Tuning a nanobody against an ASCH domain protein

The target was an ASCH domain-containing protein from Micrococcales, and the sequence used may represent just one domain of it. The binding site brought together a helical stretch, a beta strand and several neighbouring loops.

The target sequence was: MSPDVAPDAAAPADLTAAARLWRAYLDASGDPDGPWTVDRFAVTAAYATEIAAWVRTRGKRTTCDLVTSYLAGRGHVPEVGDRWVLVDGDGAPVHVLRTTHVRVGVLDDGDEAFALAEGDGSYDAWRAAHLDYLGELCVGRGEVFDPAATPVVLETFEVLASAPEQEPVPGQETGPGRVG

The starting binder, a nanobody, was: QVQLVESGGGLVQAGDSLRLSCAASGRTENIIMVAWFRQAPGKEREFVAAIFLPTDKTYYADSVRGRFTISKDNAKNTVNLRMNSLKSEDTAIYYCAAYVEDPSEDDYLVVLLAYWGQGTQVTVSS

Predicted complex (target, then binder):
């Protein structure tokens, strides 16, 4: 019998919806079309959805993942200027992002400012969460995560566009609405 | 600036071994990682192997794990890919890439730059 499987994996990305968000971004911004990719912040559906929401709810602007996750899964390490569509655990697009800074180092190269911008709440919470998450990824690959030796990508990004959201805006009522 | 030159490609038979080399010149002290990629005709470029220089950790694509070995030769300033038990599926142009951390004009910004070689052909006949 198979051993216990990983928690529920995130759904495949909805590439049609991602392309629609990409198009809407181009139309609204006037930015040139160009290469773009699709990605998420975590491999499990629940965590991917939760962490994606932190971009809006906690001002998340940094992310950290294994170098091998990029090389083996995406075929490249992020570079400054790369644009991509963030998807949640259901594969739904939520933001168009642009990479603004990249460092390849080890987990402990993430300083307090980087850690706070991840949204975990503190440096200690960030480090503990990433030890757990990256450790589980490595175990699943038959490897051991070493926070002093295993290479990670430490990435900063900006938000270029967001998918529509039905949450009330501050100061705005939710009634039927004529605007104007 | 970093320049990369790959060498060691050629025509071999299935089961043979080859050793590719990636020679780096220029400002090489800031290279933090070297990776090998390959691209077969009509296919997308795919990751093969990488070495993270500060800690010498190595990583391999599943398709080559156990057959290929990436290593650093400090005396020659090269990163090498030893390819054993070659298969026809390994036929491709092999590229090395160097990832360089270069401070921007802002003192605390670090920009990761990728430099690529021109590639070396490996052909494995059955």
């Amino acid at each position: 019998m198979s051993p216990d499987v990983a928690p529920d994996a995130a759904a495949p990305a909805d590439l049609t919806a991602a392309a629609r968000l990409w198009r809407a971004y181009l139309d609204a911004s006037g930015d040139p079309d160009g290469p773009w990719t699709v990605d998420r912040f975590a491999v499990t559906a629940a965590y991917a959805t939760e962490i994606a929401a932190w971009v809006r709810t906690r001002g998340k602007r940094t992310t950290c993942d294994l170098v091998t996750s990029y090389l083996a899964g995406r075929g490249h390490v992020p570079e400054v200027g790369d644009r991509w569509v963030l998807v949640d655990g259901d594969g739904a697009p939520v933001h168009v992002l642009r990479t603004t800074h990249v460092r390849v180092g080890v987990l402990d190269d993430g300083d307090e400012a980087f850690a706070l911008a991840e949204g975990d709440g503190s440096y200690d919470a960030w480090r503990a969460a990433h030890l757990d998450y990256l450790g589980e990824l490595c175990v699943g690959r038959g490897e051991v995560f070493d926070p002093a030796a295993t290479p990670v990508v430490l990435e900063t990004f900006e938000v270029l566009a967001s998918a529509p959201e039905q949450e009330p805006v501050p100061g705005q009522e939710t009634g039927p609405g004529r605007v104007g | 600036q970093v320049q990369l030159v790959e060498s060691g490609g050629g025509l071999v038979q299935a089961g043979d071994s080859l050793r590719l080399s990636c020679a780096a010149s220029g400002r090489t002290e800031n290279i933090i990682m070297v990776a090998w990629f390959r691209q077969a005709p009509g296919k997308e470029r795919e990751f093969v192997a990488a070495i993270f220089l500060p800690t010498d950790k190595t990583y391999y694509a599943d398709s080559v794990r156990g057959r290929f070995t990436i290593s650093k030769d400090n005396a020659k300033n090269t990163v090498n890919l030893r390819m054993n038990s070659l298969k026809s599926e390994d036929t491709a142009i092999y590229y090395c890439a160097a990832y360089v951390e270069d401070p921007s004009e802002d003192d605390y910004l670090v920009v990761l730059l990728a430099y690529w070689g021109q590639g070396t052909q490996v052909t494995v006949s059955s």

Residues were numbered sequentially along each chain, not by an antibody scheme. On the target, the helix supplied Val67, Thr68, Leu71 and Ala72, the strand ran from His101 to Gly105, and the loops added residues such as Val77, Val106 and Pro151. All structures and effects on binding were computer predictions, and none was measured. Each candidate was made from the running best and compared with it.

The first candidate carried Y99W in CDR3, where the binder's tyrosine rested against target Val77. The replacement was predicted to boost binding, and this became the running best. Tryptophan kept the Val77 contact and also reached target Leu71, while binder Met33 picked up target Val104. The larger ring system probably helped by spanning the hydrophobic surface between helix and loop.

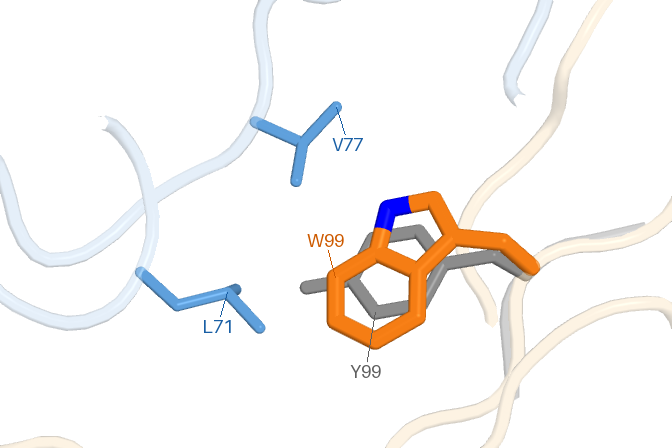
Y99W beside target Leu71 and Val77, with the old side chain in gray, the new one in orange and target residues in blue. Throughout, dashed lines are the polar contacts of just the one model drawn; a bond that most other predictions lack is treated as absent in the text.

Next came Y59R in CDR2, at a tyrosine that lay against target Thr68 and Pro151. Predicted binding was essentially unchanged, so the tyrosine stayed. Arginine formed a salt bridge with target Glu143 and hydrogen bonds to Thr150 and the Val144 backbone. Binder Arg65 also paired with Glu143, and binder Lys57 took over the Pro151 contact, but the salt bridge from binder Glu101 to target Arg103 disappeared. The gains and losses may have cancelled, especially as polar groups must shed water before they can pair.

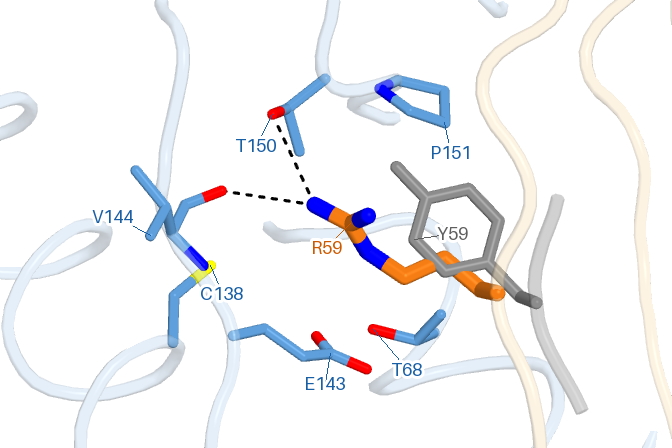
Y59R among target Thr68, Glu143, Val144, Thr150 and Pro151.

L112F changed a CDR3 leucine that nestled against target Val102, Arg103 and Val104, with a hydrogen bond joining its backbone to that of Val102. This candidate was far inferior by the score and was dropped. It could not be placed reliably on the target, so its contacts were unknown. One plausible reading was that a bulky, rigid ring did not fit where the two backbones ran so close together.

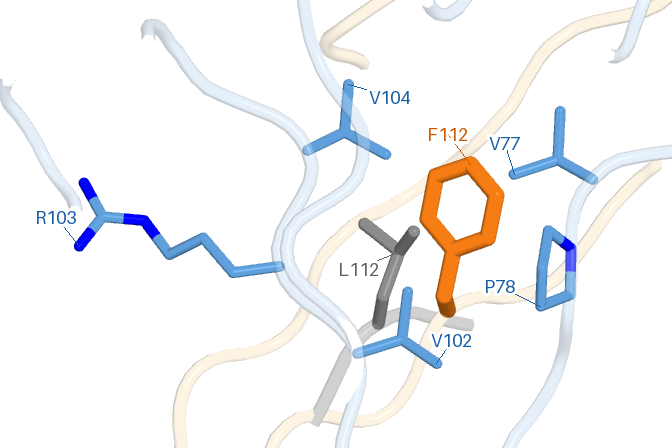
L112F with target Val77, Pro78, Val102, Arg103 and Val104.

In CDR2, F52L replaced a phenylalanine that covered target Val104, Gly105, Val106 and Pro151. Predicted binding was greatly reduced, and Phe52 was retained. No trustworthy arrangement of the complex emerged. Because glycine has no side chain, it can leave a shallow surface that suits a flat ring, and the smaller, branched leucine may have covered that surface poorly.

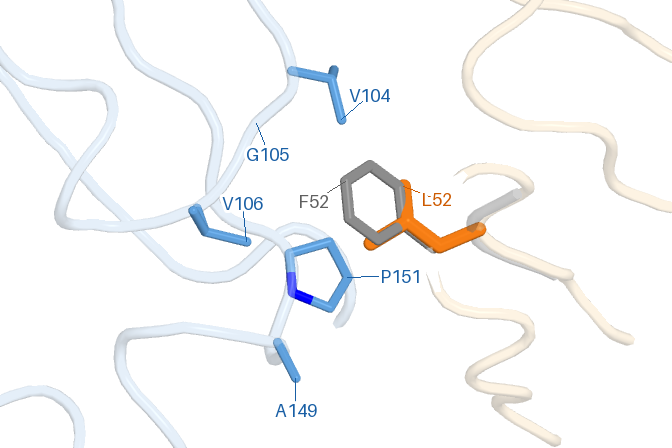
F52L laid onto the earlier design's pose, near target Val104, Gly105, Val106 and Pro151.

E101F put an aromatic ring in place of the CDR3 glutamate that formed a salt bridge with target Arg103. It was predicted to be deleterious and was not kept. How this variant would sit on the target remained uncertain, but phenylalanine could offer the arginine no negative charge, which was a likely cost.

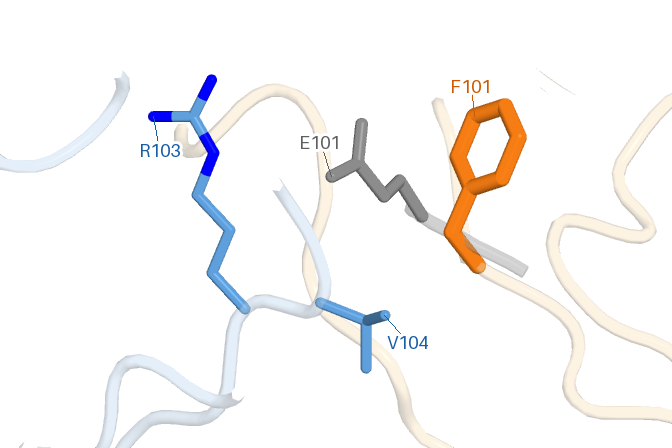
E101F beside target Arg103 and Val104.

E101L exchanged the same glutamate, the partner of target Arg103, for an aliphatic side chain. This was predicted to diminish binding sharply, and the running best stood. Again the modelled complex was too uncertain to read contacts from. With two differently shaped hydrophobic residues faring badly, the missing carboxylate looked like the common cause.

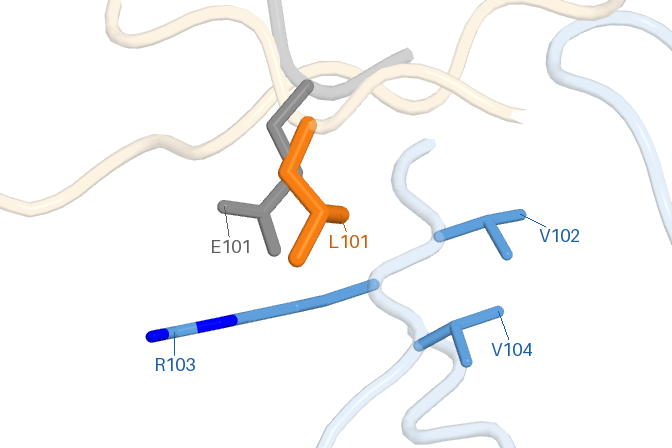
E101L superimposed on the earlier design's pose, with target Val102, Arg103 and Val104.

F52I returned to the binder ring that lay across target Val104, Gly105, Val106 and Pro151. The candidate proved far inferior by the score and was set aside. Like the leucine variant, it had no dependable placement. Together they suggested that hydrophobicity alone was insufficient here, and that the size or flatness of phenylalanine mattered.

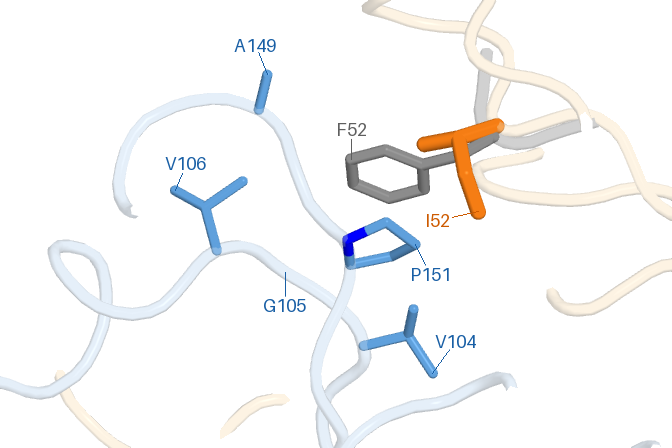
F52I laid onto the earlier design's pose, facing target Val104, Gly105, Val106 and Pro151.

L109D introduced a charge into CDR3, where a leucine leaned on target His101. Predicted binding was improved, and Asp109 joined Trp99 in the running best. The aspartate stayed in contact with the histidine and added a hydrogen bond to it, while binder Tyr59 gained a contact with target Glu143. Histidine can donate a hydrogen bond to a carboxylate, so this part of the strand probably suited a polar partner better than a purely hydrophobic one.

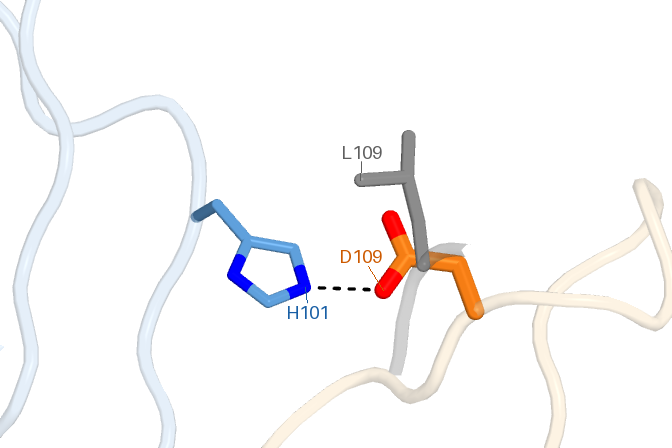
L109D next to target His101.

With W99L, leucine took the place of the binder tryptophan spanning target Leu71 and Val77. The replacement was predicted to diminish binding and was discarded. Leucine reached only Val77. Binder Tyr108 gained a backbone hydrogen bond to target His101, but target Arg103 lost both its salt bridge with binder Glu101 and a contact with binder Val110. The shorter reach was the simplest explanation, although the changes along the strand may have contributed.

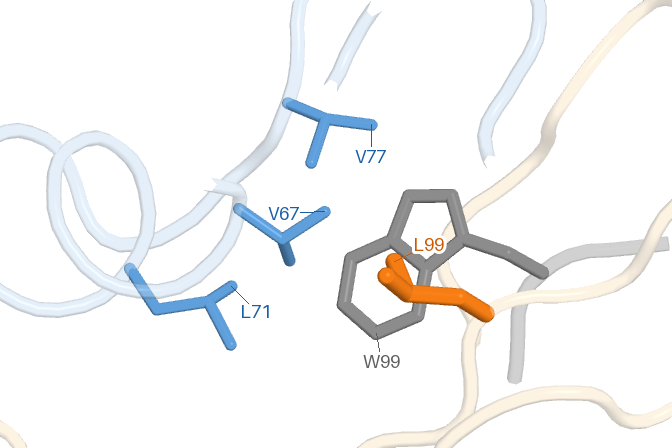
W99L with target Val67, Leu71 and Val77.

A114F enlarged a CDR3 alanine that only grazed target Glu79. By the score this candidate was inferior, so alanine remained. The phenylalanine made no more than glancing contact with Glu79 either, and binder Val110 lost its contact with target Arg103. The ring apparently found no useful hydrophobic surface beside that acidic residue.

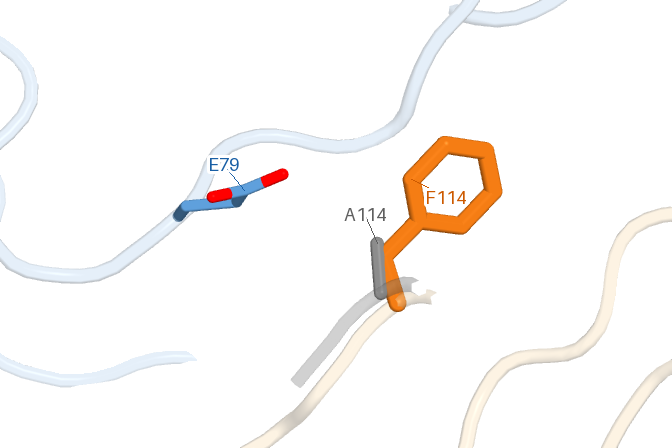
A114F near target Glu79.

E101M placed a flexible, uncharged side chain at the binder glutamate, which in the running best paired with target Arg103 and hydrogen bonded to the Val104 backbone. Predicted binding was reduced, and the glutamate was kept. Methionine lay against Arg103 but made neither polar interaction, and binder Val110 no longer touched that arginine. As with phenylalanine and leucine, a nonpolar side chain seemed unable to stand in for the carboxylate.

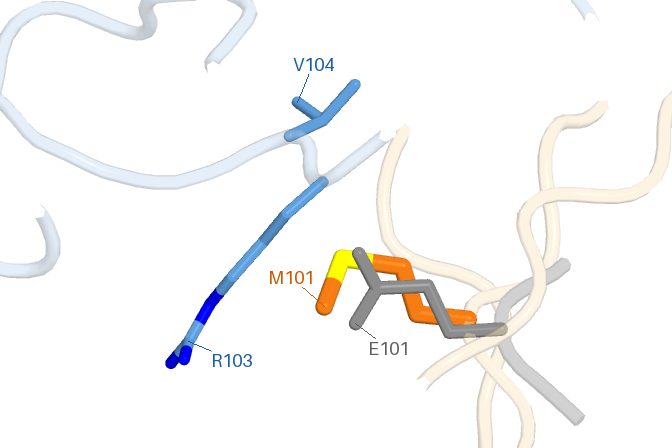
E101M alongside target Arg103 and Val104.

Methionine was then tried in W99M, at the binder tryptophan that touched target Leu71 and Val77. It was predicted to be strongly deleterious, leaving the running best as it was. Of those contacts only Val77 survived, and binder Val110 again parted from target Arg103. Tyrosine, leucine and methionine had all missed Leu71 and all ranked below tryptophan, which supported the value of spanning the patch. The contacts did not explain why methionine cost more than leucine.

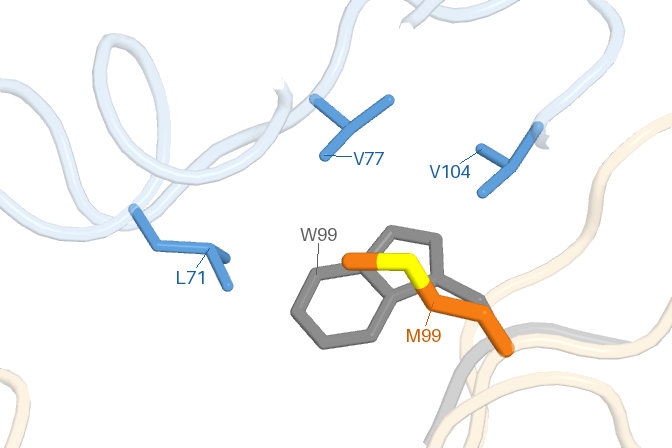
W99M among target Leu71, Val77 and Val104.

D109N swapped acid for amide at the binder aspartate that touched and hydrogen bonded to target His101. The result was inferior by the score, and Asp109 stayed. Asparagine still touched the histidine, but without the hydrogen bond. Binder Tyr108 gained a contact and a backbone hydrogen bond with His101, while binder Glu101 and Val110 lost their interactions with target Arg103. Since asparagine is nearly the same size as aspartate, the comparison pointed to the charged group as the likely advantage over both asparagine and leucine.

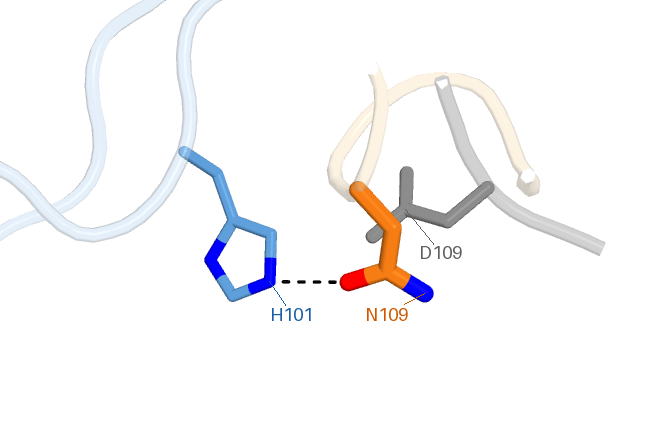
D109N beside target His101.

In CDR1, M33L replaced a methionine that sat against target Val67. This was predicted to be beneficial, and Leu33 was carried into the running best. Leucine touched the same valine and nothing changed elsewhere, so the contacts gave no explanation. Possibly the less flexible leucine gave up less freedom on settling against the helix.

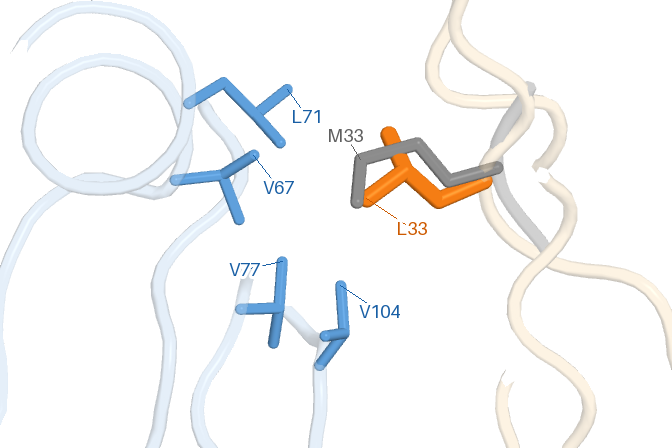
M33L with target Val67, Leu71, Val77 and Val104.

P54K altered a CDR2 proline that had no consistent contact with the target. Predicted binding was reduced, and the proline was retained. Lysine merely brushed target Val104, a residue with nothing to offer a positive charge. The proline may also have helped shape the loop carrying binder Phe52 and Thr55.

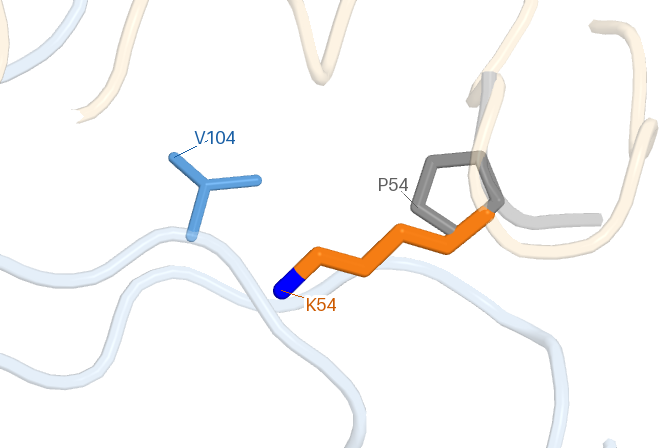
P54K near target Val104.

The best design overall was therefore M33L+Y99W+L109D. It was far superior to the starting nanobody by the score, and its interface was predicted with confidence.

Its sequence was: QVQLVESGGGLVQAGDSLRLSCAASGRTENIILVAWFRQAPGKEREFVAAIFLPTDKTYYADSVRGRFTISKDNAKNTVNLRMNSLKSEDTAIYYCAAWVEDPSEDDYDVVLLAYWGQGTQVTVSS

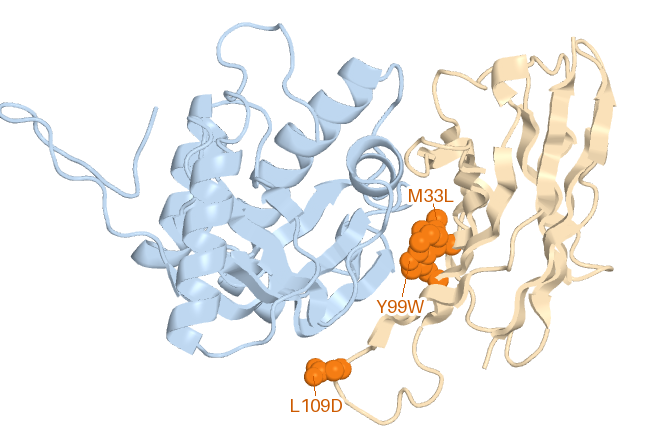
The whole final complex, with the target in pale blue, the binder in pale orange and the side chains that differ from the start as orange spheres.

So what did this target want from a binder? Around the helix, the predictions favored hydrophobic coverage: tryptophan at binder position 99 to span target Leu71 and Val77, and leucine at 33 against target Val67. The binder's framework residues Phe37 and Phe47, which were never varied, also met Leu71. Along the strand, the predictions favored an aromatic ring at binder position 52, over target Gly105 and its neighbours, and leucine at 112 against target Val102 and Val104. Binder Ile32, Thr55, Lys57 and Val110 added contacts that went untested, while position 59 accepted either tyrosine or arginine.

The predictions also favored acidic partners for the strand's polar side chains, with binder Glu101 facing target Arg103 and binder Asp109 facing target His101, although the final model showed that aspartate in contact without its hydrogen bond. They argued against removing either charge, trading the rings at 52 and 99 for aliphatic side chains, putting phenylalanine at 112 or 114, or exchanging Pro54 for lysine.